Interviewer: The target is a pectinesterase inhibitor domain-containing protein from Brachypodium distachyon: MAAMISIGIIFFFFLRPTAASARGGSVPPVIVSTCAAVSKASLSTRYDDCIHMLSSSPSTASAADARGLAIAAANLTAVRVASTLAVLDNLMVALQYCVADYEEMQGSAAGAVDDLLHGADARNLDLLSKLRTSSFQPAFCDLAFMESNTDKDPMEAENLENEKLSWLAYSIAEVLRT

The starting antibody Fv, numbered sequentially along each chain, is: VH: QVQLQESGPGLVAPSQSLSITCTVSGFSLTDNDVNWVRQPPGKGLEWLGMINKNGRSVYNSALKSRLSISKDNSKSQVFLKMNSLHTDDTARYYCAREKDIGWDYWGQGTTLTVSS VL: DIVLTQSPASLSASVGETVTITCRASGNVGKVLAWYQQKQGKSPQLLVYYTDDLADGVPSRFSGSGSGTQYSLKINSLQPDDFGSYYCQHQLYLPFTFGGGTKLEIK

Designer: All structures here are computed, and every verdict on binding rests on a predicted score for the interface rather than a measurement.

Interviewer: How does the first design fare, with heavy-chain N54D and light-chain D53M and L92F?

Designer: It scores below the starting parent. No reliable pose emerges, so the cause is unclear. Light-chain L92 originally rests against the target's W167 and Y170, while the other two positions only graze the target.

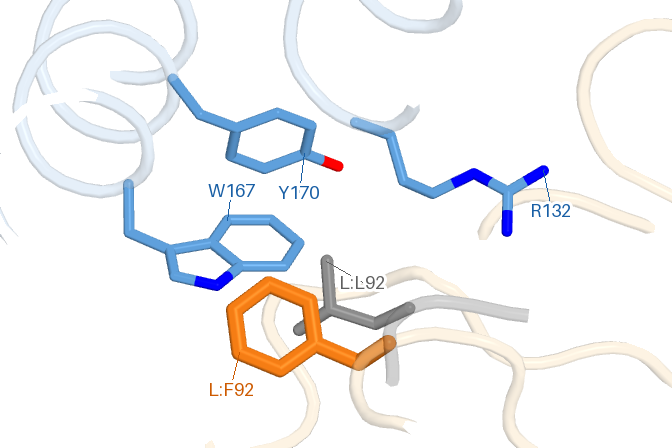
Light-chain L92F near target R132, W167 and Y170, with the old side chain gray, the new one orange and target residues blue. The close-ups each come from a single predicted structure, whose polar contacts are dashed; the discussion ignores those that don't recur across predictions.

Interviewer: What about heavy-chain R56H with light-chain L94P and F96W?

Designer: Computed binding stays about level. In CDR-H2, histidine gives up arginine's salt bridge to target D101 but keeps touching Y97 and F140. The pose shifts, and both mutated CDR-L3 residues leave target F136, the proline settling against F140 and L143. Gains may offset losses.

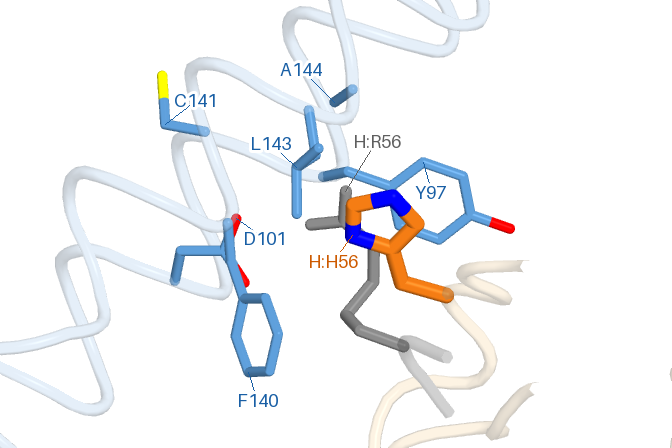
Heavy-chain R56H beside target Y97, D101, F140 and A144.

Interviewer: And heavy-chain R56T with light-chain V32I and D53E?

Designer: This design scores level with the parent, which stays. Threonine also loses the D101 bridge, lying against target F140 and L143. Light-chain I32 reaches target R132 and Y170, and E53 meets L125, which may compensate.

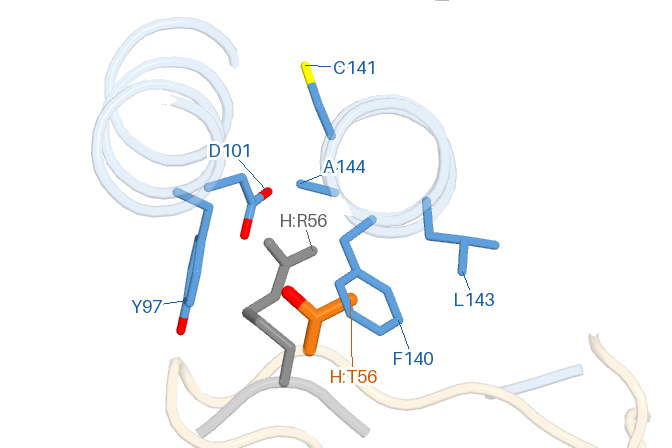
Heavy-chain R56T beside target D101, F140 and L143.

Interviewer: Next come heavy-chain V58A and I101L with light-chain K31E.

Designer: The modelled interface improves, making this the parent. In CDR-L1, glutamate turns a like-charge encounter with target R177 into a salt bridge, though it sits near acidic E174. In CDR-H3, leucine fits against target S129 and R132, where isoleucine made only glancing contact. Alanine eases off target F140. No mutation can be credited individually.

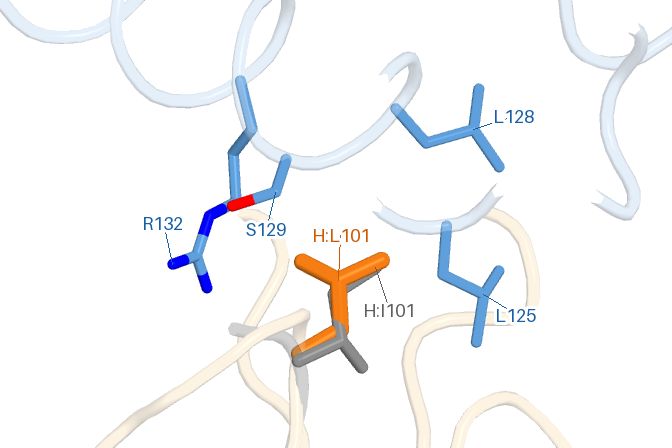
Heavy-chain I101L among target L128, S129 and R132.

Interviewer: What does light-chain Y50E do alone, in CDR-L2?

Designer: It is predicted to weaken binding sharply, leaving no dependable pose. Tyrosine lies against target L125, L128 and R177 and hydrogen-bonds to E174. Glutamate probably covers the leucines poorly and brings negative charge near E174.

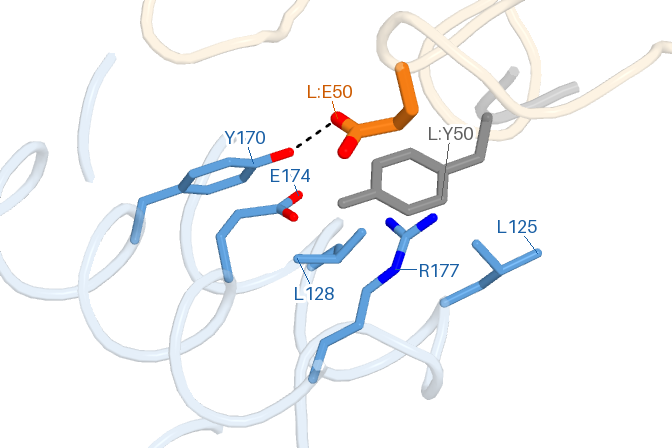
Light-chain Y50E near target L125, L128, E174 and R177.

Interviewer: How about heavy-chain N54I, in CDR-H2?

Designer: Computed binding goes up, and the mutation is kept. Asparagine's hydrogen bond to target E104 gives way to isoleucine nestling against A100 and E104, and heavy-chain A58 closes on target F140. A snug nonpolar fit seems worth more here than that hydrogen bond.

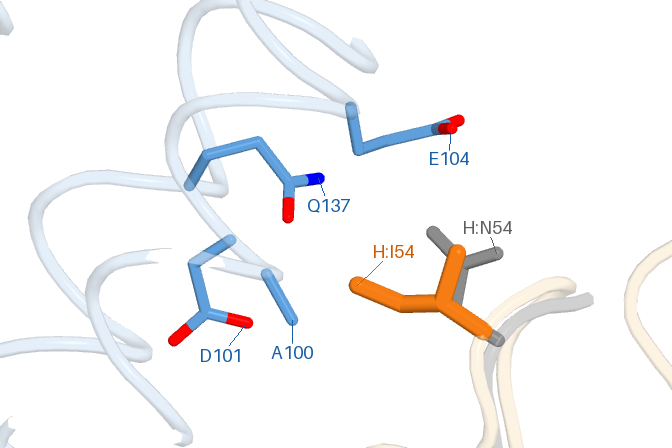
Heavy-chain N54I beside target A100 and E104.

Interviewer: Then heavy-chain K53R with light-chain Q91L?

Designer: This is expected to be a stronger binder and becomes the parent. Arginine retains lysine's salt bridge to target E104, and the CDR-L3 leucine retains the backbone hydrogen bond to target R132. Those unchanged contacts don't explain the gain.

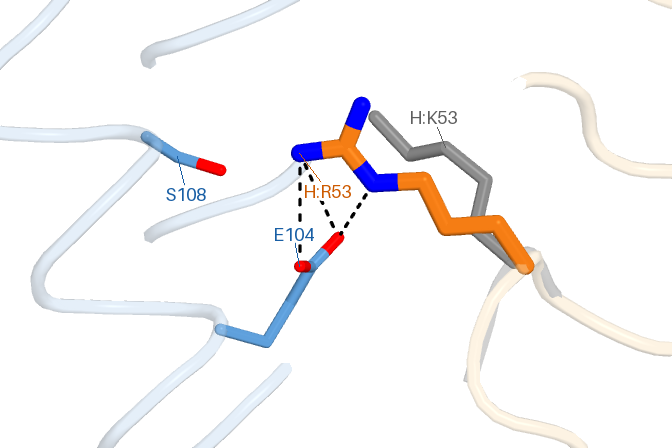
Heavy-chain K53R near target E104 and S108.

Interviewer: What happens with heavy-chain R53Y and light-chain Y50H?

Designer: The modelled interface deteriorates badly, and the pose is uncertain. Tyrosine cannot form arginine's salt bridge with target E104, and histidine offers less nonpolar surface to target L125 and L128. Either could be responsible.

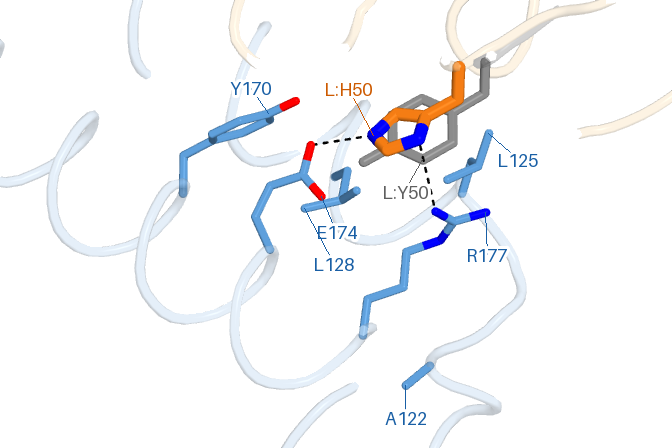
Light-chain Y50H near target L125, L128 and E174.

Interviewer: And heavy-chain N52H and A58Q with light-chain Y49W?

Designer: That scores far below the parent, with no trustworthy pose. In the parent, heavy-chain N52 and A58 sit by target F140, and light-chain framework residue Y49 leans on target L125. Every replacement is larger, so crowding is plausible.

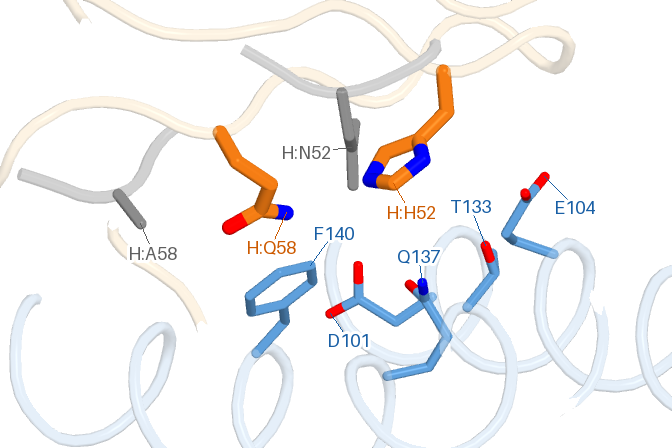
Heavy-chain N52H and A58Q around target Q137 and F140.

Interviewer: What of heavy-chain S57L with light-chain Y49G?

Designer: Computed binding goes down. Leucine in CDR-H2 only brushes target F140 and L143, as serine did. Glycine abandons target L125, and heavy-chain A58 loses its hold on F140. These losses may outweigh light-chain Y50's renewed contacts with target E174 and R177.

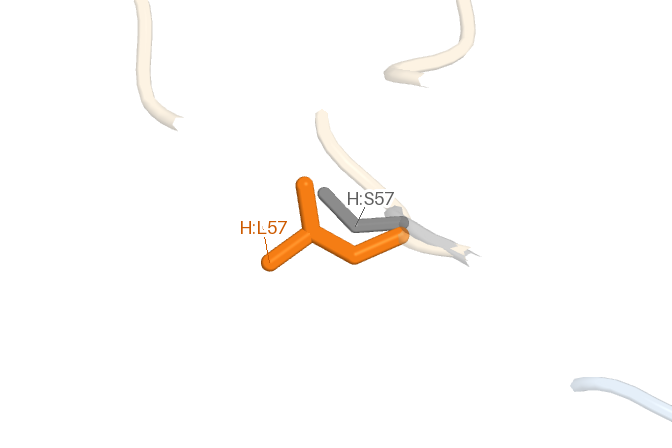
Heavy-chain S57L, with no target residue close enough to draw.

Interviewer: Now heavy-chain S57A and G102R with light-chain L33V?

Designer: Together they are predicted to strengthen binding, and all carry forward. Alanine stays at the fringe, arginine newly skims target L125, and valine makes no lasting target contact. Heavy-chain D100 now presses against target L125 and D126, so the benefit may be indirect, through the seating of CDR-H3.

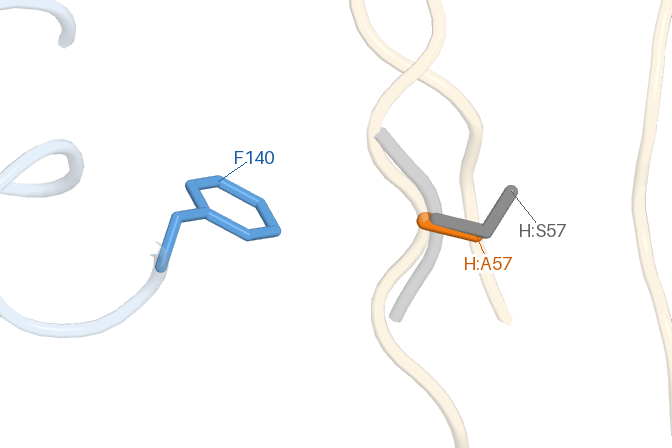
Heavy-chain S57A near target F140.

Interviewer: How do heavy-chain I54P and light-chain F96W do?

Designer: The design scores below the parent. Proline keeps target E104 but loses A100, and heavy-chain R53 sits less closely against E104. Tryptophan keeps target F136 and adds R132. The loosened CDR-H2 may be the cost, though neither mutation is isolated.

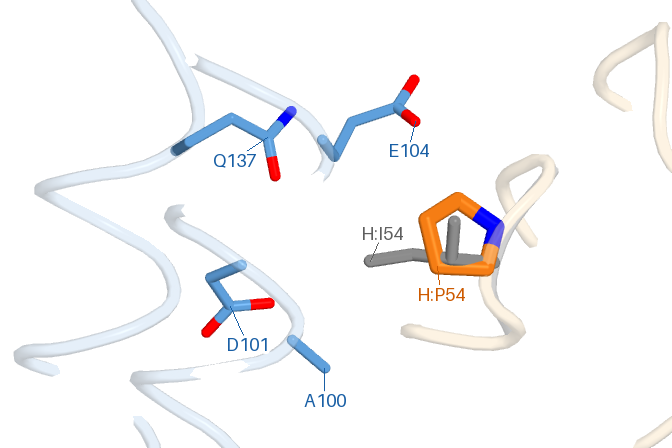
Heavy-chain I54P beside target A100 and E104.

Interviewer: And heavy-chain I54L with light-chain G30S?

Designer: A weaker binder is expected. Leucine also misses target A100, hinting that isoleucine's shape matters beyond its hydrophobicity. The CDR-L1 serine gains a hydrogen bond to target E174, but heavy-chain R56 loosens against target D101, and heavy-chain D100 draws back from L125 and D126.

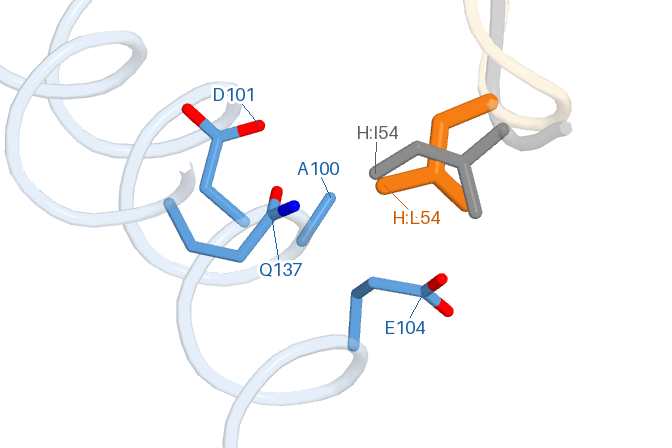
Heavy-chain I54L beside target A100, D101 and E104.

Interviewer: What about heavy-chain D100N by itself?

Designer: Computed binding is essentially unchanged, so the parent stands. Asparagine removes the like-charge pairing with target D126 and still touches it, but loses L125. The two effects may cancel.

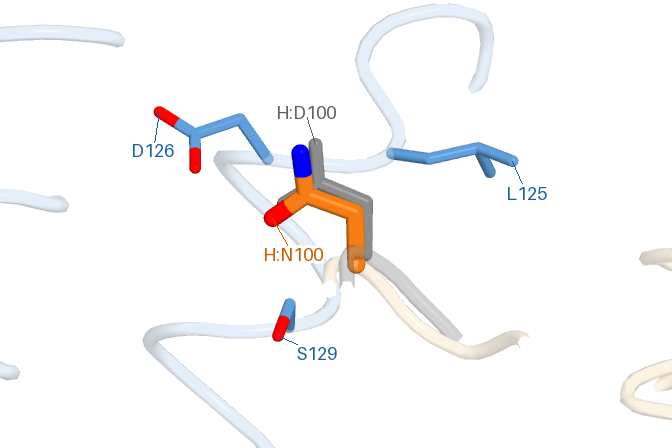
Heavy-chain D100N near target L125, D126 and S129.

Interviewer: Next are heavy-chain R53K and R56E with light-chain G30N.

Designer: The modelled interface deteriorates. Lysine still bridges to target E104, and asparagine reaches target E174. Glutamate, however, puts negative charge beside target D101 and loses the hydrogen bond to F140's backbone. Repulsion is a plausible cause, since the designs with histidine or threonine there held level, although other mutations accompany each.

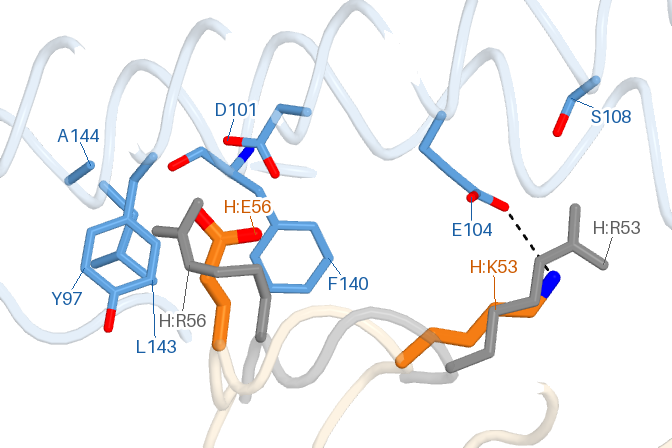
Heavy-chain R56E and R53K near target Y97, D101, E104 and F140.

Interviewer: What does heavy-chain A58L do?

Designer: It scores about the same as the parent and isn't kept. Leucine touches target F140 just as alanine does, so extra bulk brings no evident advantage.

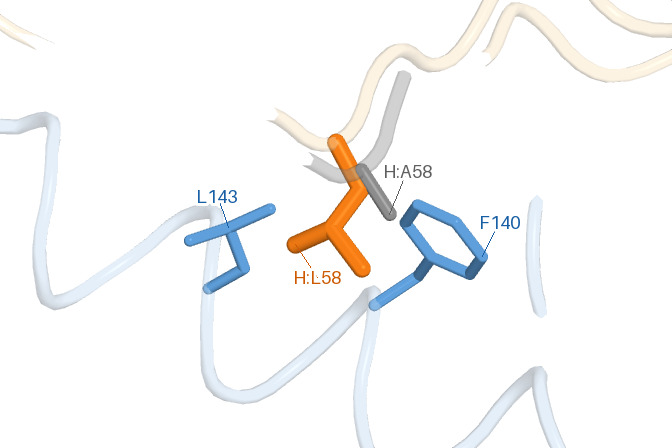
Heavy-chain A58L beside target F140 and L143.

Interviewer: And heavy-chain N52Y and R56K with light-chain L94Y?

Designer: Computed binding goes down steeply, with no credible pose. Lysine preserves the charge facing target D101. The tyrosines add bulk where asparagine skirted target Q137 and F140 and leucine met F136, so crowding is possible, but the cause is unresolved.

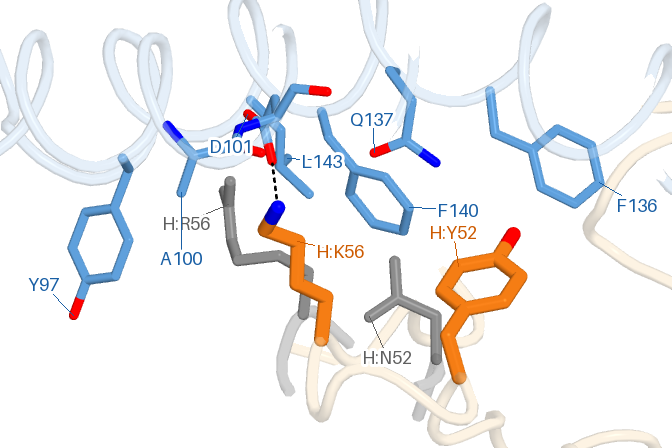
Heavy-chain R56K and N52Y near target D101, Q137 and F140.

Interviewer: Which design comes out best overall?

Designer: The one combining heavy-chain K53R, N54I, S57A, V58A, I101L and G102R with light-chain K31E, Q91L and L33V. It scores far above the start, and its predicted interface is moderately confident. Its sequence is: VH: QVQLQESGPGLVAPSQSLSITCTVSGFSLTDNDVNWVRQPPGKGLEWLGMINRIGRAAYNSALKSRLSISKDNSKSQVFLKMNSLHTDDTARYYCAREKDLRWDYWGQGTTLTVSS VL: DIVLTQSPASLSASVGETVTITCRASGNVGEVVAWYQQKQGKSPQLLVYYTDDLADGVPSRFSGSGSGTQYSLKINSLQPDDFGSYYCQHLLYLPFTFGGGTKLEIK

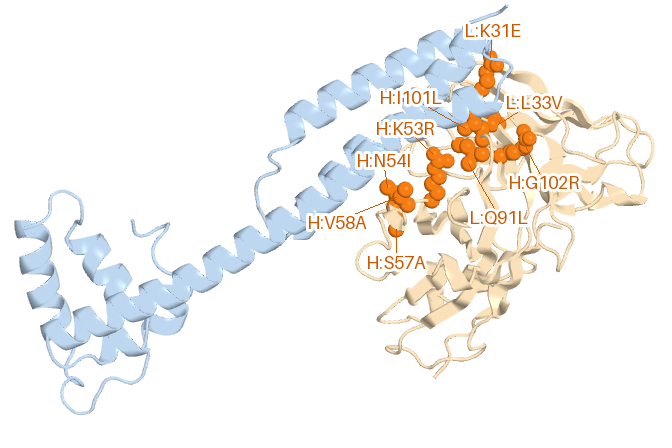
The whole final complex, with the target pale blue, the binder pale orange and side chains that differ from the start as orange spheres.

Interviewer: So what does this target want from a binder?

Designer: The predictions favor nonpolar cover for its helices, alongside complementary charges. Heavy-chain R53 and R56 pair with target E104 and D101, though R56 appears replaceable in some combinations. Heavy-chain E98 pairs with target R132, and K64 with E147. Isoleucine suits heavy-chain position 54, against target A100, and alanine suffices at 58, beside F140. Heavy-chain L101 lies along target L128, S129 and R132.

Light-chain tyrosines at 49 and 50 cover the target's L125 and L128 patch. Hydrophobic light-chain L94 and F96 meet target F136, while L92 and Y93 meet the patch formed by W167 and Y170.

The clearest thing to avoid is glutamate in place of light-chain Y50. With less certainty, because those mutations come in groups, the predictions also disfavor histidine there, glycine or tryptophan at light-chain 49, an acid facing target D101, loss of the positive charge facing E104, and rings at heavy-chain 52.